The target was a WGR domain-containing protein from Thiotrichaceae, possibly represented here by a single domain. The binding site joined two strands and their adjoining loops to the start of a helix, and it presented acidic, hydrophobic, polar and basic side chains. The binder was an antibody Fv of 222 residues.

Target sequence: MIKIWINKKTRRHYTAHFQEDLLGDLILVQSWGSLDSGVGRIQKRLMQNKREGFLAVEAISRTRKKHKYTLINKEAKSGQ

Starting Fv: VH: EVQLVESGGGLIQPGGSLRLSCVVSGFTVSDYHVSWIRQAPGKGLEWVSVIGPDGTTRYADSVKGRFTISRDSSQNTLYLQMNSLRAEDTAVYYCARLNYRSSAWGQGTLVTVSS VL: DIQMTQSPSPLSASVGDRVTITCQASQDISDDLNWYQQKPGKAPKLLIHDASSLQAGVPSRFSGSGSGTDFTFTISSLQPEDIATYYCQQSYSNKYTFGGGTKVEIK

The predicted pose of the binder on its target:
């Protein structure tokens, strides 16, 4: 799973996806920044379980919509 | 190599207090969810508590208000402070890293609560 | 909290038998269920995660199935080294819980 939000007015992006590390941990990877520069931020959050991960993405989606971001890319689910 | 080693078990009277330690190696204790699980003699496994990377803690109802999970990143050690101990707290206490798709466990330390 | 109910307990079987252990959750937990094996004097060992996925190095005679509230663990042909207590454990909530365990013995 990867989700990408863009605010066209402010020209900013926000992304979220999951990855699994070598120790079997589920990690939510978030990144955001300006579409006009190569400078942004990345945050990694260790999820205790799959349900916590899905709830976190849902909360991100609500926050992005509140801040006028539009979801622009909803690809096939991540393999993990 | 991931290793978890519990210590601090022993014999204590009801109402007493005891602190268990779990020294971990192969990972940083504050980067992962780490748990205490106990097993009364001849009985099943009971999850006791967890602390996550953000410091959030959870407790089983049977120990809430009496037990406190904590950690010290400088010593790479997980702790369980057990207060107001009861006979039913008698068990082998394991520390474990219970990940999404894997687990690593210590050998356990025995706590006996008896008059 | 989510309660996990295992049956049977205990279970006696002969070498070569098909062994089946069931686990029932008190609520829908999707496929967020693990199976552990514990031999006497040792810490539990994870065999199966997400109801049906075998851990690396686990023999193929072990299998798991189910989703929602009803789950099954099977040893297709019991071997002497499989004498152990088996536990289900839900990973759906942040407060994990284990089933009561099923001690498997050779008769």
């Amino acid at each position: 799973m990867i989700k990408i939000w863009i605010n066209k007015k402010t020209r900013r992006h926000y992304t979220a996806h999951f990855q699994e590390d070598l120790l079997g941990d589920l990690i939510l990877v978030q990144s955001w920044g300006s579409l006009d520069s190569g400078v942004g931020r990345i945050q990694k959050r260790l999820m205790q379980n799959k349900r916590e991960g899905f709830l976190a993405v849902e909360a991100i989606s609500r926050t992005r919509k509140k801040h006028k971001y539009t979801l622009i890319n909803k690809e096939a689910k991540s393999g993990q | 190599e991931v290793q978890l080693v519990e210590s601090g078990g022993g014999l204590i009277q009801p109402g007493g207090s005891l602190r268990l330690s779990c020294v971990v190696s192969g990972f940083t204790v504050s980067d992962y969810h780490v748990s205490w699980i106990r097993q009364a003699p001849g009985k099943g496994l009971e999850w006791v508590s967890v602390i996550g990377p953000d410091g959030t803690t959870r407790y089983a109802d049977s120990v809430k208000g009496r037990f406190t999970i904590s950690r010290d990143s400088s010593q790479n050690t997980l702790y369980l402070q057990m207060n107001s101990l009861r006979a039913e707290d008698t068990a082998v206490y394991y520390c474990a890293r219970l990940n999404y798709r894997s687990s690593a466990w210590g050998q356990g330390t025995l706590v006996t609560v008896s008059s | 909290d989510i309660q996990m109910t295992q049956s049977p307990s205990p279970l006696s079987a002969s070498v070569g038998d098909r062994v089946t252990i069931t686990c029932q959750a008190s609520q829908d937990i999707s496929d967020d269920l693990n199976w552990y094996q514990q031999k006497p004097g040792k810490a539990p060992k994870l065999l199966i995660h997400d109801a049906s996925s075998l851990q690396a190095g686990v023999p193929s005679r072990f299998s798991g199935s189910g989703s929602g509230t009803d789950f099954t663990f099977t040893i297709s042909s019991l071997q002497p080294e499989d004498i152990a207590t088996y536990y289900c454990q839900q990973s759906y909530s942040n407060k994990y819980t284990f089933g009561g365990g099923t001690k498997v013995e050779i008769k």

Residues were numbered sequentially along each chain. Antibody residues carry the prefix VH or VL, and residues without a prefix belong to the target. All structures and outcomes came from computational prediction, and none was measured in an assay. Each mutant was made from, and compared with, the best design at that point, called the template.

The first mutant was VL D50R, in CDR-L2, where the aspartate formed a salt bridge with K50 in the target helix. Computed binding went down, and the complex could no longer be modelled with confidence. VL D31 and VL D32 also paired with K50, so the arginine probably replaced one attraction in this acidic cluster with a repulsion.

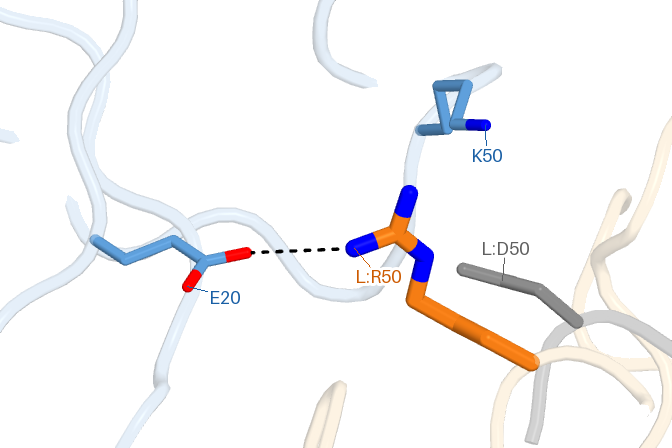
VL D50R near target E20 and K50, with the old side chain in gray, the new one in orange and target residues in blue. Only one of the repeated predictions is pictured each time, with dashes for its possible hydrogen bonds; the text counts only contacts that most of the models share.

VL S91A removed a hydroxyl from a CDR-L3 residue that only grazed N49. Computed binding was essentially unchanged, and the template was kept. The alanine lay just as loosely against N49, which suggested that the hydroxyl contributed little.

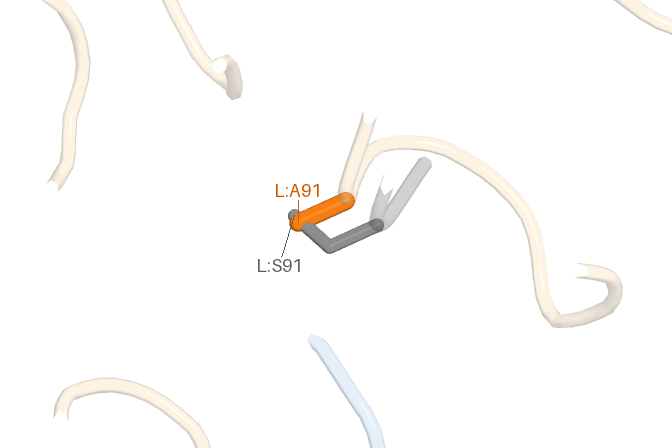
VL S91A, with no target residue close enough to be drawn.

VH R101Y altered a CDR-H3 arginine that lay against E20, formed a salt bridge with it and shared a main-chain hydrogen bond with G24. The mutation lowered computed binding. No reliable pose emerged, plausibly because tyrosine had no positive charge to offer the glutamate.

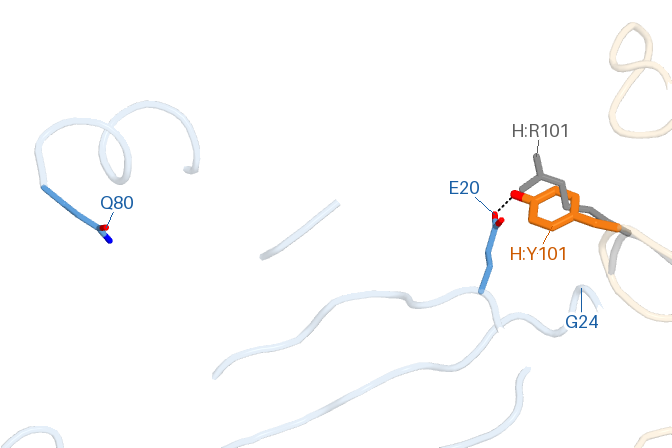
VH R101Y with target E20, G24 and Q80.

In CDR-H2, VH P53E replaced a proline that rested on L46, a strand residue. Computed binding fell, leaving the placement of the Fv uncertain. A carboxylate is a poor neighbour for leucine, and losing the proline ring may also have loosened the loop.

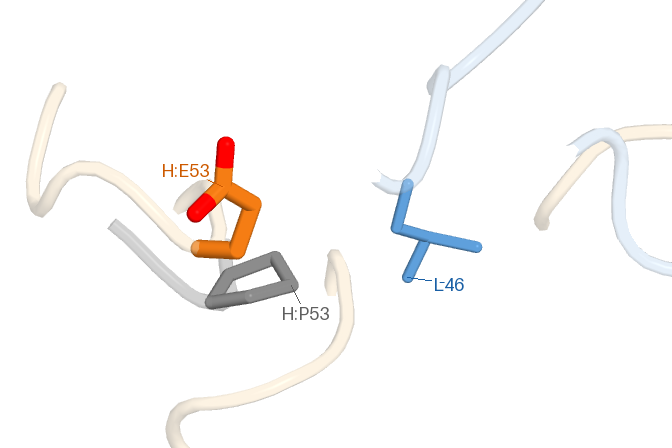
VH P53E beside target L46.

The double mutant VH R97K/VL S91L changed two peripheral residues: the CDR-H3 arginine brushed L23, and the CDR-L3 serine brushed N49. Computed binding stayed about level, and neither mutation was retained. VH K97 contacted L23 and formed a salt bridge with D25, while VL L91 remained at the fringe of N49. VH F27 also gained contact with L23, and VL D32 with K50. These added contacts brought no net benefit, and the effects of the two mutations could not be separated.

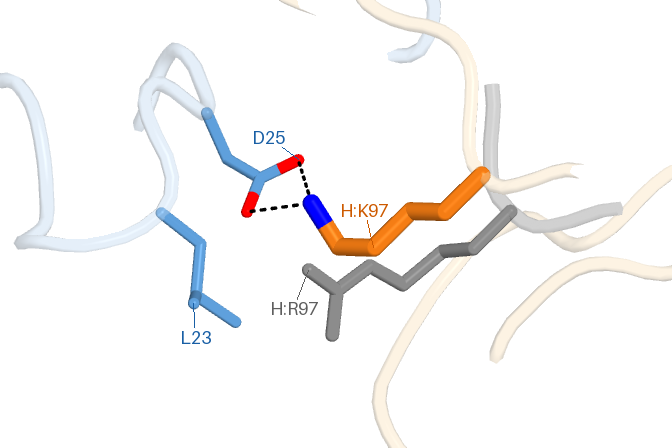
The VH R97K mutation with target L23 and D25.

VL D32A, in CDR-L1, truncated another of the aspartates salt-bridged to K50. Computed binding dropped, and the prediction did not settle on a dependable complex. No opposing charge had been introduced this time, so simply losing a partner for K50 appeared to be costly.

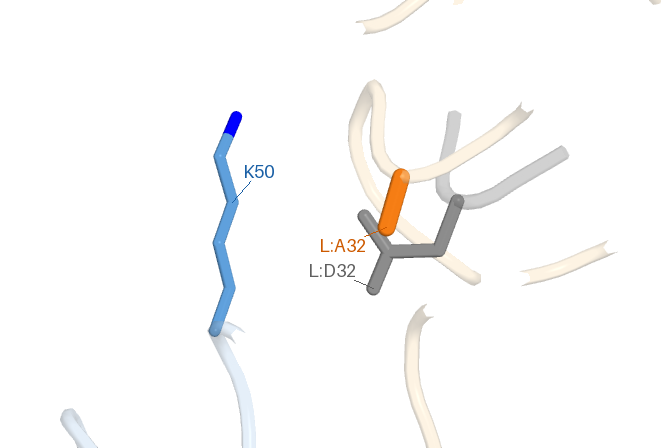
VL D32A and target K50.

VL Y96Q exchanged a CDR-L3 tyrosine that lay against Q48 and hydrogen-bonded to its backbone. The result was a decrease in computed binding, with no trustworthy pose to inspect. Glutamine can form hydrogen bonds, but it probably lacked the reach and flat surface that the tyrosine brought to this target loop.

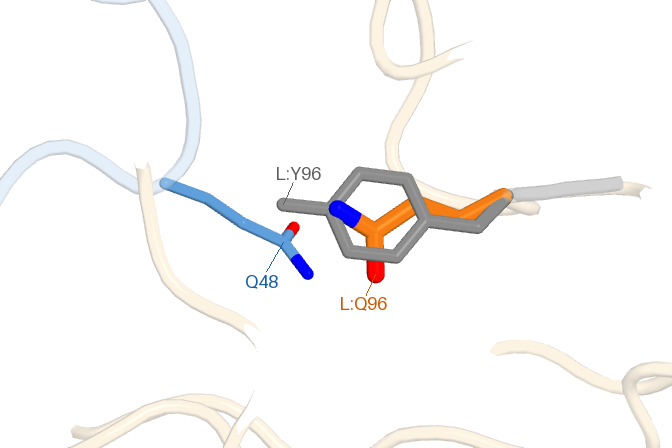
VL Y96Q and target Q48.

VL S91N put an amide in place of the serine at the edge of N49. Computed binding went up, and this mutant became the template. The asparagine made only marginal contact with Q48 and N49. A polar group may have suited these amide neighbours, but the contacts did not explain the gain.

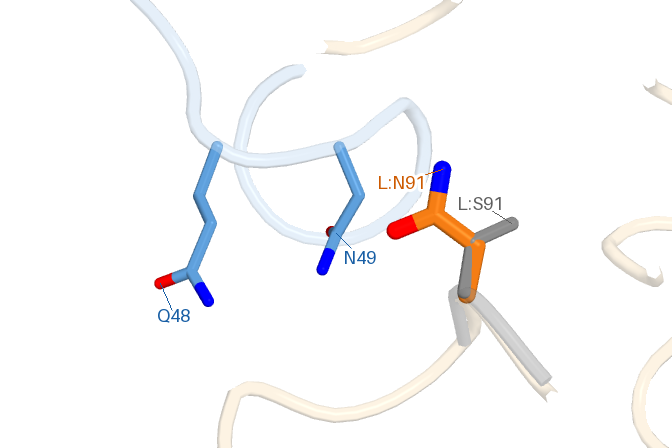
VL S91N with target Q48 and N49.

VH R101M substituted a long, uncharged side chain for the arginine that engaged E20 and G24. Computed binding declined, and the binding mode became uncertain. Since neither methionine nor tyrosine could stand in for arginine, the charge pairing with E20 seemed to matter more than length or bulk.

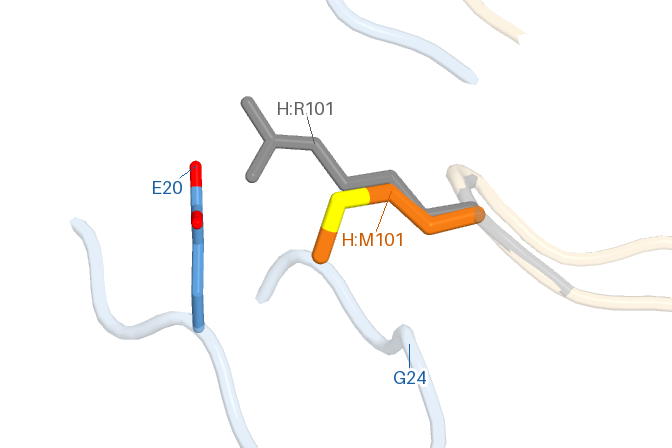
VH R101M with target E20 and G24.

In CDR-H1, VH H33F replaced a histidine that lay across L46, M47 and Q48. This raised computed binding, and the mutation was carried forward. The phenylalanine touched the same three residues. Its larger, less polar ring probably made a better match for this partly hydrophobic patch.

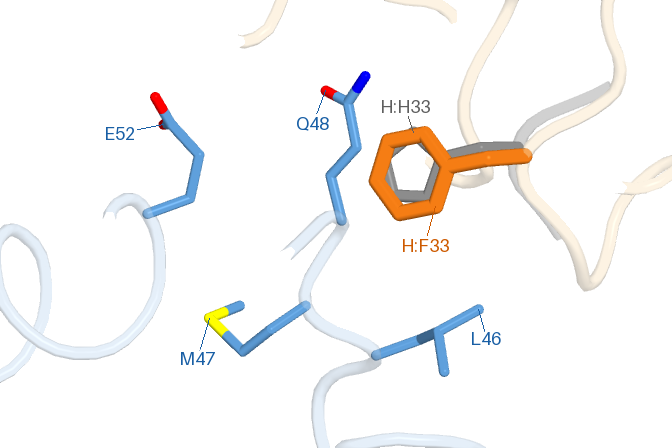
VH H33F with target L46, M47, Q48 and E52.

VL S93D added a negative charge in CDR-L3, at a serine whose backbone hydrogen-bonded to N49. Computed binding was lower than for the template. The hydrogen bond survived, and VH N99 gained contact with L46, so the contacts offered no clear cause.

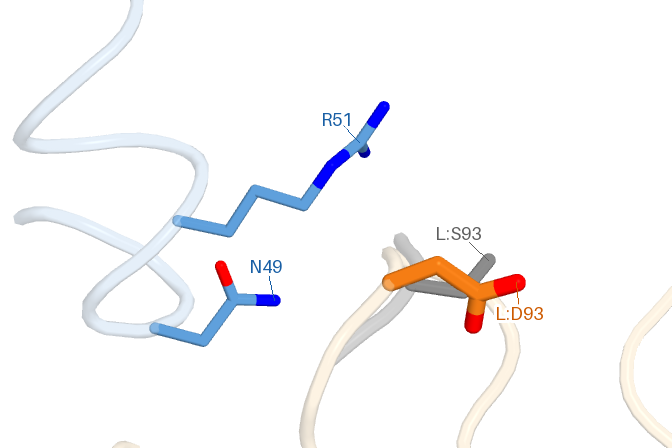
VL S93D with target N49 and R51.

VH F33M exchanged the ring lying on L46, M47 and Q48 for a flexible hydrophobic chain. Computed binding went down sharply, and the Fv could not be placed with any certainty. Hydrophobicity alone was apparently insufficient. Histidine and phenylalanine had both held this patch, which pointed to a need for a flat, rigid ring.

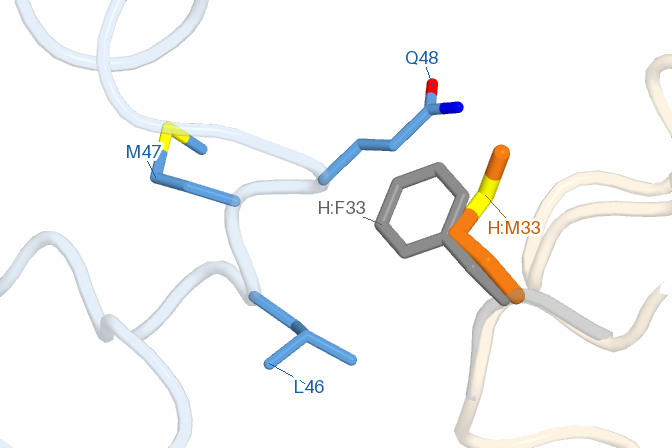
VH F33M with target L46, M47 and Q48.

VL S93N introduced a neutral amide at the serine bonded through its backbone to N49. Computed binding decreased. The hydrogen bond was again preserved, while VH Y100 traded its contact with E20 for one with D25. As aspartate and asparagine were both unfavorable, charge was unlikely to be the whole explanation, and the small serine may simply have fitted the loop better.

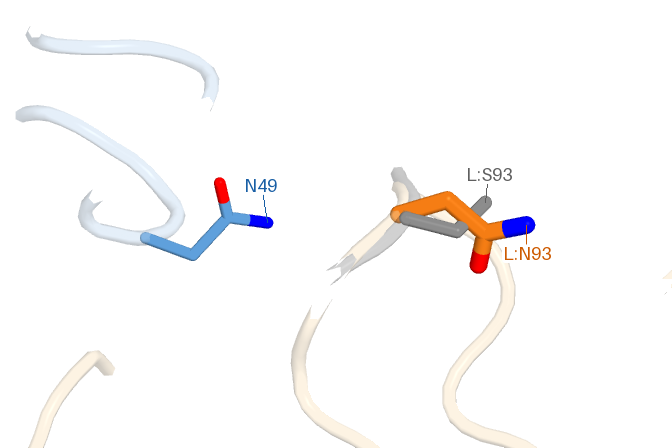
VL S93N and target N49.

VH Y100L changed a CDR-H3 tyrosine that, in the current template, contacted E20, L26 and K50. Computed binding rose, making this mutant the new template. The leucine sat against G24, D25 and N49, and its backbone hydrogen-bonded to D25. Around it, VH Y32 shifted from L46 to L23, and VH N99 gained contact with L23 and D25. Hydrogen bonds from VH R101 to G24 and from VH S102 to the L23 backbone were lost. The smaller side chain may have let CDR-H3 settle into a better position against the target.

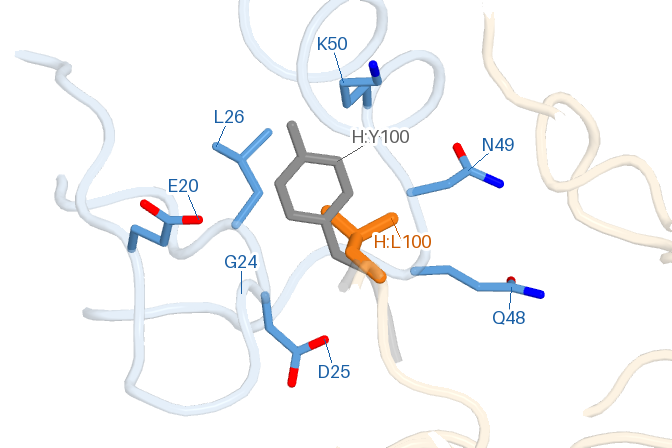
VH Y100L with target E20, G24, D25, L26, Q48, N49 and K50.

VH Y32R/VH N99G combined mutations in CDR-H1 and CDR-H3. The tyrosine touched L23, while the asparagine touched L23 and D25 and hydrogen-bonded to the latter. Computed binding went up, and both mutations were kept. VH R32 maintained the L23 contact and formed salt bridges with D21 and D25, whereas VH G99 hardly reached D25. VH L100 gained contact with K50 but no longer rested on G24 or D25, and VH R101 lost a main-chain hydrogen bond to L23. The arginine plausibly complemented the acidic pair, with the glycine making room for it, but neither mutation was tested alone.

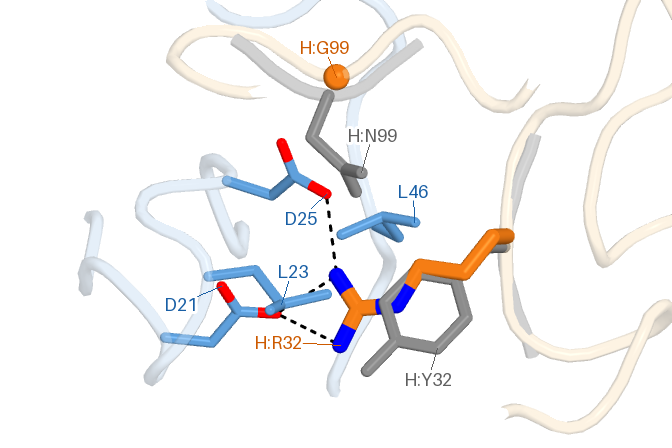
VH Y32R/VH N99G with target D21, L23, D25 and L46.

This mutant was the best design overall, carrying VH Y32R/H33F/N99G/Y100L and VL S91N. Its computed binding was far above that of the starting Fv, and its interface was predicted with confidence.

Final Fv: VH: EVQLVESGGGLIQPGGSLRLSCVVSGFTVSDRFVSWIRQAPGKGLEWVSVIGPDGTTRYADSVKGRFTISRDSSQNTLYLQMNSLRAEDTAVYYCARLGLRSSAWGQGTLVTVSS VL: DIQMTQSPSPLSASVGDRVTITCQASQDISDDLNWYQQKPGKAPKLLIHDASSLQAGVPSRFSGSGSGTDFTFTISSLQPEDIATYYCQQNYSNKYTFGGGTKVEIK

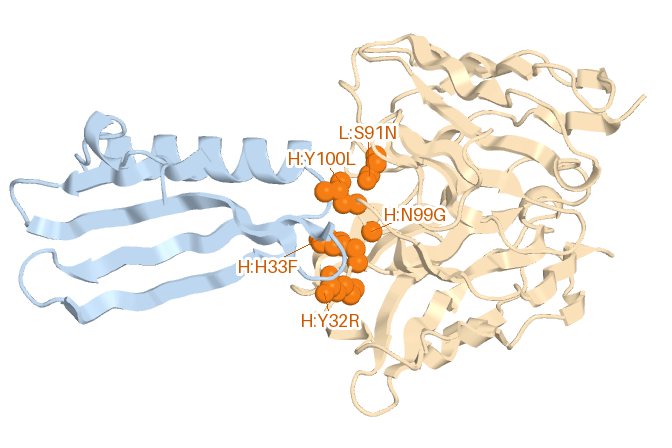
The final complex, with the target in pale blue, the Fv in pale orange and side chains that differ from the start as orange spheres.

Taken together, the predictions favored a binder that matched the charges on both sides of the site. K50 called for the acidic cluster of VL D31, VL D32 and VL D50, and E20 for the arginine at VH 101. D21 and D25 were paired with an arginine at VH 32, supported only in combination with glycine at VH 99. Between these regions, the L46 to Q48 patch was best served by phenylalanine at VH 33, with proline at VH 53 against L46 and tyrosine at VL 96 against Q48. Leucine was preferred to tyrosine at VH 100. In CDR-L3, asparagine was favored at VL 91 and serine at VL 93, while the untested VL Y92 and VL N94 supplied further hydrogen bonds to Q48, N49 and R51. The predictions argued against removing or reversing the charges facing K50 and E20, placing an acid beside L46, replacing the rings at VH 33 and VL 96 with flexible chains, and enlarging VL S93.